Substitutions in a minibinder against a DUF1569 domain-containing protein

The target was a DUF1569 domain-containing protein from unclassified Aquirufa, possibly represented by a single domain.

Target sequence: MINKLAIQLREMQELSEKWEHKNPCISAESVGWHLLHNLQVINGVIAGLAASDPSTYSPKASFTKWLILLTKKIPRGKAQAPKSAMPKQIHKAELDAALDRASLSILNLLNQSANQFFTHPMFGDLNTRLTKRFLWIHTEHHLKIVRDMLADHNPEITQ

Starting binder sequence: NDLFEDPEATREYLEPLMREMVKQFAAAGGGSVELMKAMVRNLAKKMVDNDPEELEDVEEILEGPYDVEMAEYLAAQ

Predicted structure:
Amino acid sequence: MINKLAIQLREMQELSEKWEHKNPCISAESVGWHLLHNLQVINGVIAGLAASDPSTYSPKASFTKWLILLTKKIPRGKAQAPKSAMPKQIHKAELDAALDRASLSILNLLNQSANQFFTHPMFGDLNTRLTKRFLWIHTEHHLKIVRDMLADHNPEITQ
Amino acid sequence: NDLFEDPEATREYLEPLMREMVKQFAAAGGGSVELMKAMVRNLAKKMVDNDPEELEDVEEILEGPYDVEMAEYLAAQ
Repeated sequence: MINKLAIQLREMQELSEKWEHKNPCISAESVGWHLLHNLQVINGVIAGLAASDPSTYSPKASFTKWLILLTKKIPRGKAQAPKSAMPKQIHKAELDAALDRASLSILNLLNQSANQFFTHPMFGDLNTRLTKRFLWIHTEHHLKIVRDMLADHNPEITQ
Repeated sequence: NDLFEDPEATREYLEPLMREMVKQFAAAGGGSVELMKAMVRNLAKKMVDNDPEELEDVEEILEGPYDVEMAEYLAAQ
């Protein structure tokens, strides 16, 4: 069975060829920024989960956690979002290294015990199962933005 | 743009959903956090179309003590 995150990683690998593409009507950031940001989240979250001590797991409930994790949707910011006001130069080598690392991270995540967790700033402690769910939601959010930035539907990009 | 990095976008997305949840909670007669969890569970079952793997995630998502500050907000609505 192919893991849902691994399918998303393959798409990120394909879209990385368009890493310099910009579409300011949709996002203040380039395609490469969205992909690298998301890969850094994947790699950092999985590293944190792998380092967790299961005996300290302490989940909490909140409306924000419920709505995001149940609806599987993160709304987009408006074009020219203030938190991204300063352009950040992205290098292809940095993006490629993050893609390679994410392949190993996702394999490591699939082999983690159910009792480990990642501490999310808003959601609190997410066990392995909910961490997989969060990473899928977060990755899909950025992939939707990138797909829209490339909206001419180039077959080499979308296949 | 990540919701977790943009508080204003997060509020705009969540506020109408929170208001609808509060209406459903009030229509059910109010009550404890456990009643609110039961309402959320029923809404989630509709969203996931009874997929067993998704239903297991729903129970995990609802786990844990509820934010007391949010419960007081709901009671004041």

All structures and binding effects described here were predicted by computation, and none was measured.

1. The first variant had tryptophan in place of both Leu3 and Glu12 of the binder, neither of which had a steady target contact. The modelled interaction was essentially unchanged, and the starting design was retained. Trp3 reached target His120, while Trp12 found no partner. The pose shifted, breaking contacts with target Thr64 and Ala61, which may have offset any gain.

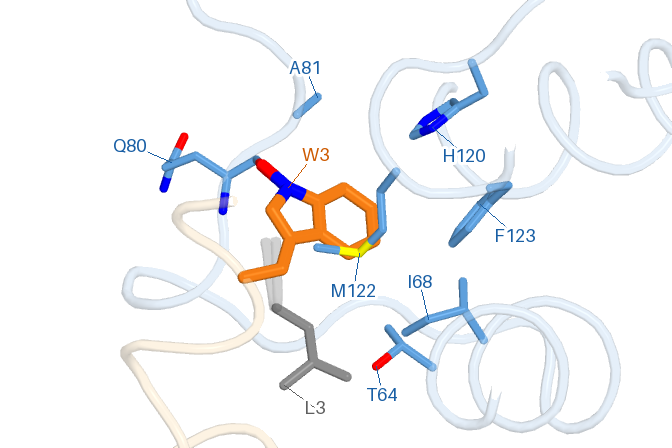
Tryptophan (orange) in place of Leu3 (gray, old binder overlaid on the new pose), with target residues including His120, Met122 and Phe123 in blue. Only one of the repeated predictions is pictured each time, with dashes for its possible hydrogen bonds; the text follows the consensus of the predictions, so the two can differ.

2. Aspartate replaced binder Leu3 and Asn50, and valine replaced Phe25; all three had lacked steady contacts. Modelled binding stayed level, so the starting design stood. Asp3 only grazed target Ile74. Elsewhere, binder Glu12 gained a salt bridge to target Lys78 and binder Tyr66 left target Trp66, perhaps an even trade.

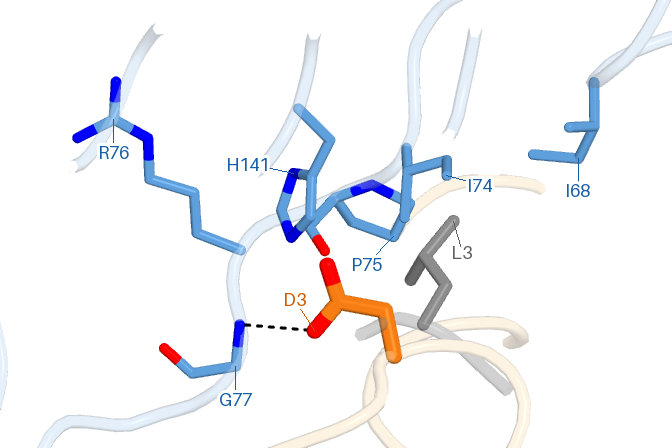
Aspartate in place of Leu3, with target Ile74, Pro75 and Arg76.

3. Arginine took the place of binder Lys37, which lay against target Trp66, and serine that of Asp67, whose backbone hydrogen-bonded to target Ala61. The modelled interaction weakened, and the pair was dropped. No reliable pose emerged, leaving the cause unresolved.

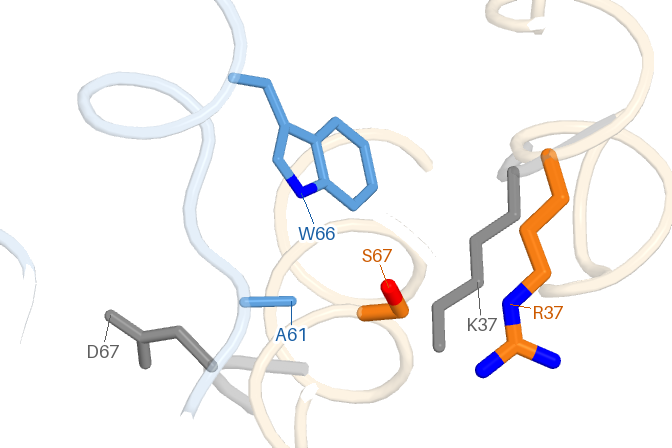
Arginine in place of Lys37 and serine in place of Asp67, overlaid on the earlier pose with target Ala61 and Trp66.

4. This variant carried alanine in place of binder Tyr13, which touched target Ile68 and Pro75 and hydrogen-bonded to Thr71, and phenylalanine in place of Val33, which had no steady contact. The modelled interaction grew stronger, making this the best design so far. In a shifted pose, Ala13 had no steady partner, Phe33 met target Ala61 and Trp66, and binder Val22 reached target Phe63. The new ring plausibly covered more nonpolar surface, although neither substitution was tested alone.

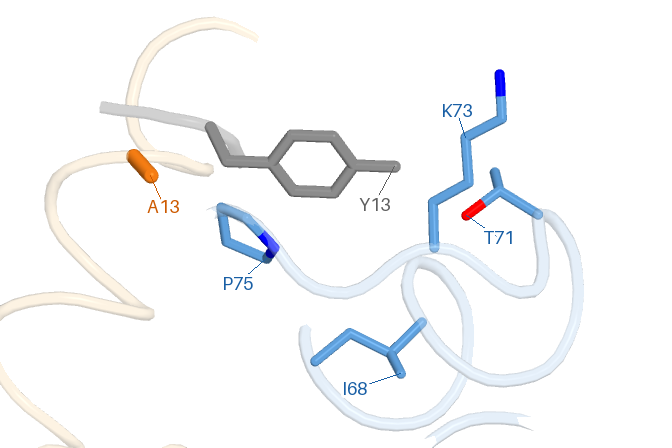
Alanine in place of Tyr13, with target Ile68, Thr71 and Pro75.

5. Valine replaced binder Phe4 and histidine replaced Arg11, both then without steady contacts, while tryptophan replaced Glu63, a loop residue resting on target Pro59. A much weaker modelled interaction followed, and variant 4 was kept. The complex could not be modelled with confidence, so no single substitution could be blamed.

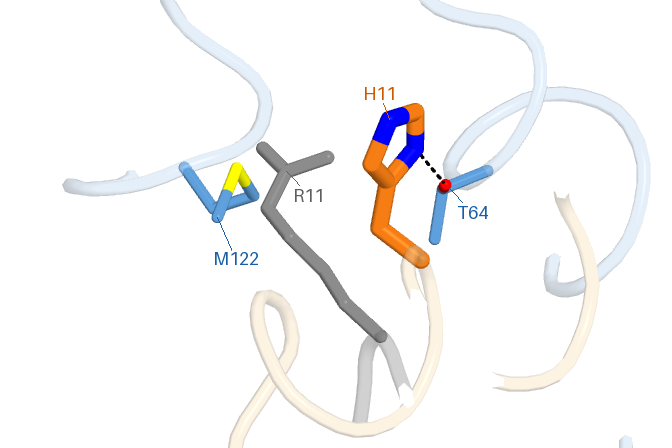
Histidine in place of Arg11, with target Thr64 and Met122.

6. The binder received tyrosine in place of Phe4, glutamate in place of Ala13 and methionine in place of Leu17, none of which steadily touched the target. The modelled interaction became far weaker, and all three were discarded. No dependable pose was found. A charge at position 13 might have suited the nearby nonpolar surface poorly, but this remained conjecture.

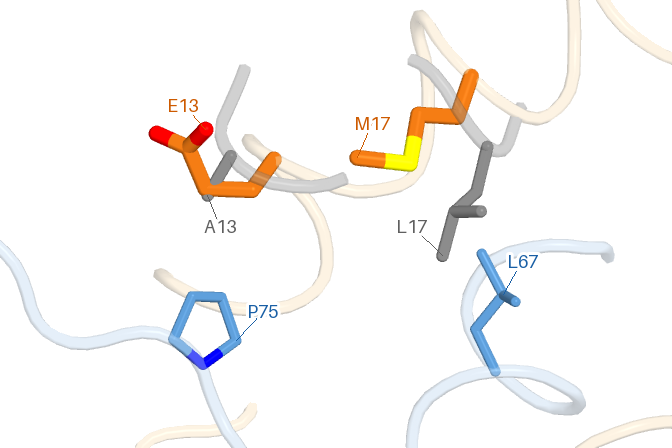
Glutamate in place of Ala13 and methionine in place of Leu17, overlaid on the earlier pose with target Leu67 and Pro75.

7. Aspartate was substituted for binder Glu69, a fourth-helix residue that brushed target Lys60. There was no appreciable change in modelled binding, and variant 4 remained the best design so far. Asp69 brushed target Ser62 instead, and binder Leu14 and Val58 gained contacts. Shortening a peripheral side chain while preserving its charge apparently mattered little.

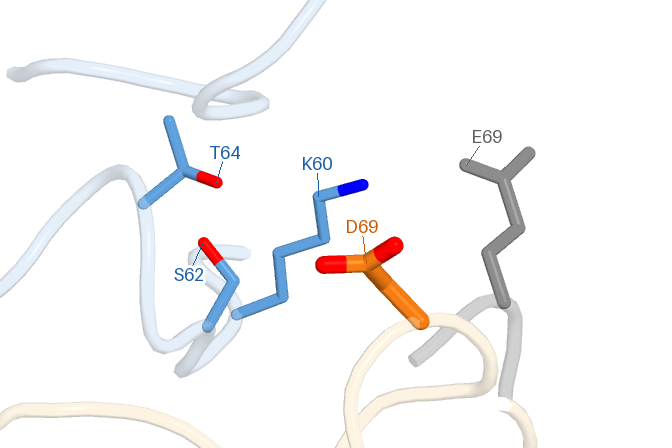
Aspartate in place of Glu69, with target Lys60, Ser62 and Thr64.

8. Arginine replaced binder Glu54, which formed salt bridges from the third helix to target Lys72 and Arg133. This made the modelled interaction much weaker and was not adopted. The pose became uncertain, probably because a positive charge between two basic residues turned attraction into repulsion.

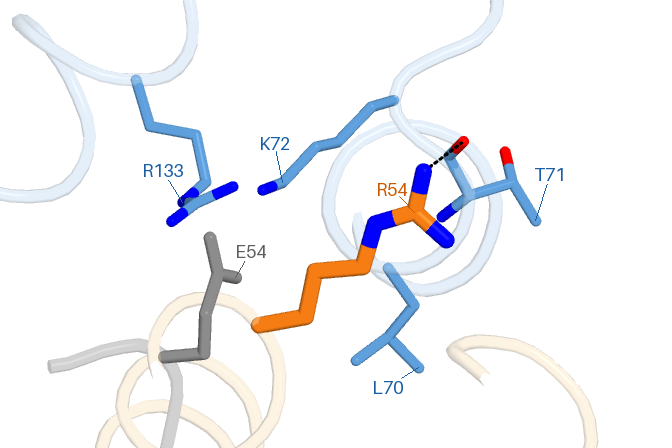
Arginine in place of Glu54, with target Lys72 and Arg133.

9. Arginine in place of binder Glu54 was combined with methionine in place of Glu56, the salt-bridge partner of target Arg129. Again the modelled interaction was far weaker than that of variant 4, which stayed. No trustworthy pose resulted. The charge reversal alone could account for this, so little was learned about Met56.

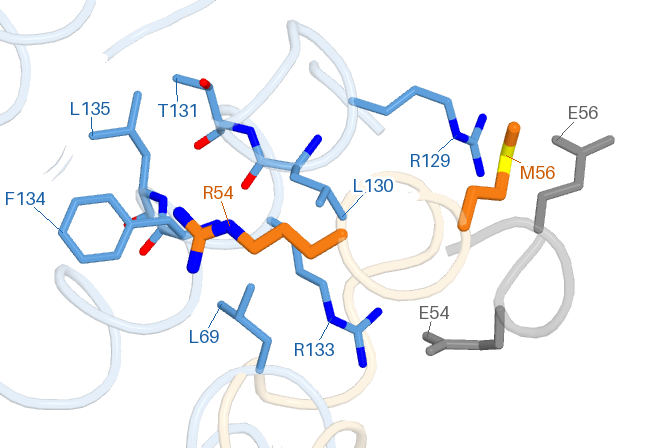
Arginine in place of Glu54 and methionine in place of Glu56, overlaid on the earlier pose with target Arg129 and Arg133.

10. Tryptophan replaced both Phe33 and Lys37 in the binder's second helix. Both had touched target Trp66, and Phe33 also Ala61. The modelled interaction weakened sharply, and the variant was set aside. Its placement was unresolved, but two bulky rings one turn apart may have overcrowded the space around target Trp66.

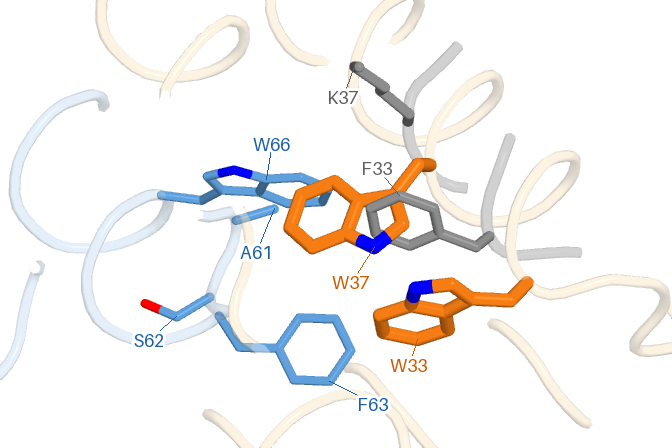
Tryptophan in place of Phe33 and Lys37, overlaid on the earlier pose with target Ala61, Phe63 and Trp66.

11. Methionine stood in place of binder Arg11 and phenylalanine in place of Leu14, first-helix residues then lacking steady contacts. The modelled interaction was weaker, so variant 4 was retained. Met11 found no partner and Phe14 reached target Leu67, but binder Phe33 and Met70 lost target Ala61 and Ser62, respectively. The larger side chain may have disturbed the fit elsewhere.

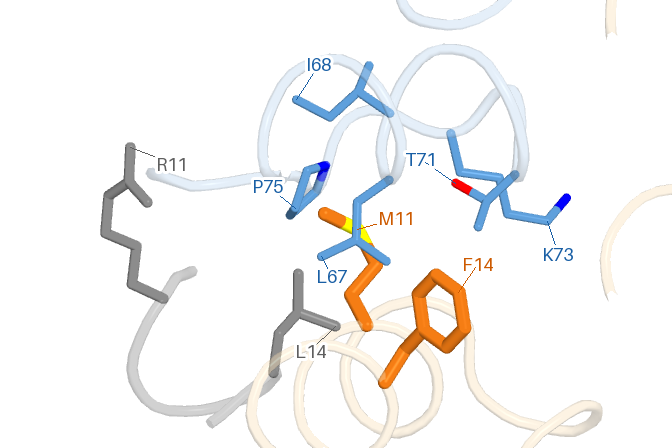
Methionine in place of Arg11 and phenylalanine in place of Leu14, with the old binder overlaid on the new pose beside target Leu67 and Ile68.

12. Alanine replaced binder Leu17, which had no steady contact, and aspartate replaced Glu60, which hydrogen-bonded to target Asn127 and touched Leu130. Together they strengthened the modelled interaction and gave the best design so far. Asp60 kept both contacts and added a salt bridge to target Arg129. Ala17 and binder Met21 met target Leu67, while binder Phe4 and Leu14 reached target Val45 and Pro75, respectively. Better charge pairing, a closer first helix or both could have been responsible.

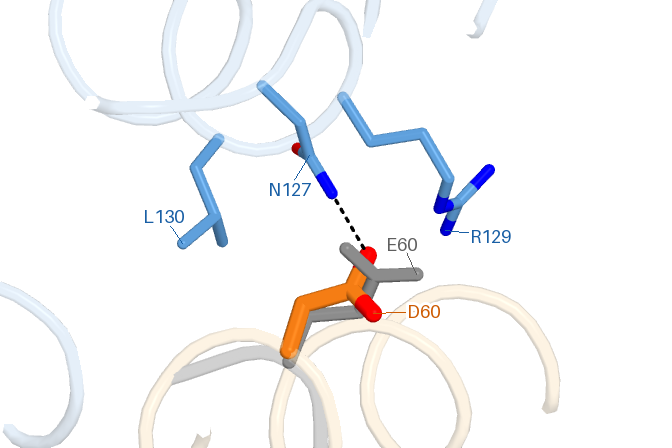
Aspartate in place of Glu60, with target Asn127, Arg129 and Leu130.

13. Proline was put in place of binder Tyr66, a loop residue in marginal contact with target Ala61. The modelled interaction became stronger, and the substitution was carried forward. Pro66 touched Ala61 just as lightly, so contacts did not explain the gain. Proline may have stiffened the loop, whose flanking residues hydrogen-bonded to the target backbone.

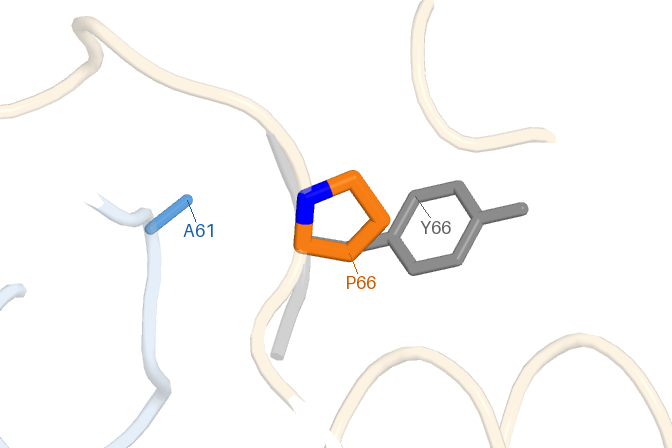
Proline in place of Tyr66, with target Ala61.

14. Methionine replaced binder Phe4, by then against target His120, Met122 and Phe134; arginine replaced Lys37, against target Trp66; and alanine replaced Glu56, salt-bridged to target Arg129. A stronger modelled interaction made this the best design so far. Met4 lay on target Ile74 and Phe123, Arg37 stayed on Trp66, and Ala56 only skimmed Arg129. Flexible methionine may have fitted its nonpolar patch better, while binder Asp57 and Asp60 still paired with Arg129. Individual contributions were not separable, but tolerance of Arg37 here cast suspicion on Ser67 in variant 3.

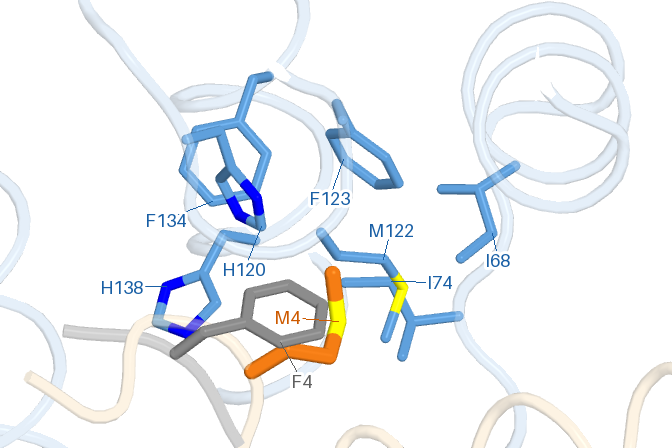
Methionine in place of Phe4, with target Ile74, His120, Met122, Phe123 and Phe134.

15. Phenylalanine took the place of binder Arg37, on target Trp66, and leucine that of Ile61, which sat among target Trp66, Leu69, Leu70, Leu130 and Arg133. The modelled interaction was much weaker, and variant 14 was kept. Leu61 exchanged target Arg133 for Lys65. Phe37 covered target Ala61 and Trp66, while binder Phe33 lost Trp66. Competition between the rings, or a poorer fit of leucine's differently branched side chain, may have caused the decline.

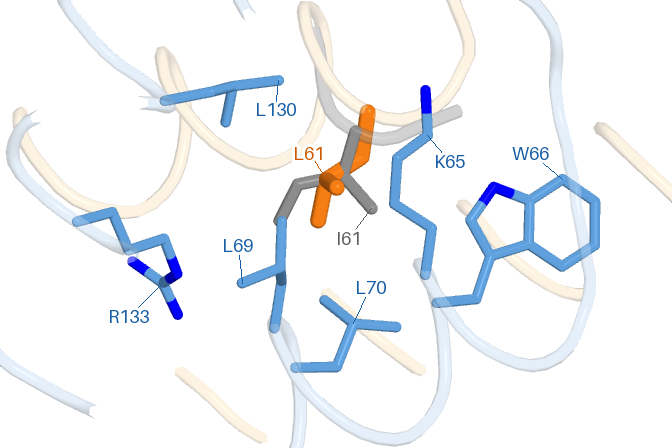
Leucine in place of Ile61, with target Lys65, Trp66, Leu69, Leu70, Leu130 and Arg133.

16. Valine replaced binder Thr10, which touched target Pro75 and Met122, while alanine replaced Gln24 and glutamate replaced Val68, both without steady contacts. The modelled interaction held about steady, and the substitutions were not retained. Val10, similar in shape to threonine, kept the same partners, and the other two positions stayed clear of the target.

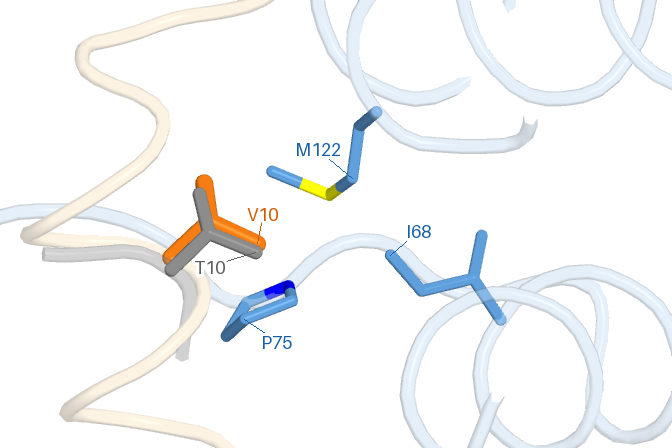
Valine in place of Thr10, with target Ile68, Pro75 and Met122.

Variant 14 was the best design overall, combining the substitutions of variants 4, 12, 13 and 14. Its interface was confidently predicted, and its modelled interaction was far stronger than that of the starting design.

Final binder sequence: NDLMEDPEATREALEPAMREMVKQFAAAGGGSFELMRAMVRNLAKKMVDNDPEELADVEDILEGPPDVEMAEYLAAQ

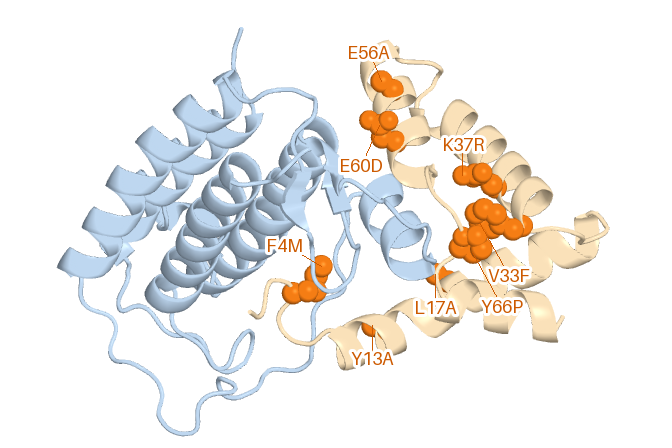
The final complex, with the target pale blue, the binder pale orange and side chains differing from the start as orange spheres.

The predictions favored close nonpolar coverage of target Phe63, Trp66, Leu67 and Leu70. Binder Met18, Met21, Val22, Met36 and Met70 surrounded Phe63, while Phe33, Arg37 and Val40 met Trp66, and Ile61 linked that residue to Leu70 and Leu130. Small alanines suited binder positions 13 and 17, and Leu3 and Met4 covered a second patch around target Ile74, His120 and Phe123.

Target Lys72, Arg129 and Arg133 called for acidic partners, supplied by binder Glu54, Asp57 and Asp60, although the acid at position 56 was dispensable. The binder loop that hydrogen-bonded to the backbone of target Ala61 did better with proline at position 66.

The predictions most clearly disfavored a positive charge at binder position 54. Less certainly, because these came in combinations, they argued against phenylalanine at 14, bulky rings at both 33 and 37, leucine at 61 and serine at 67.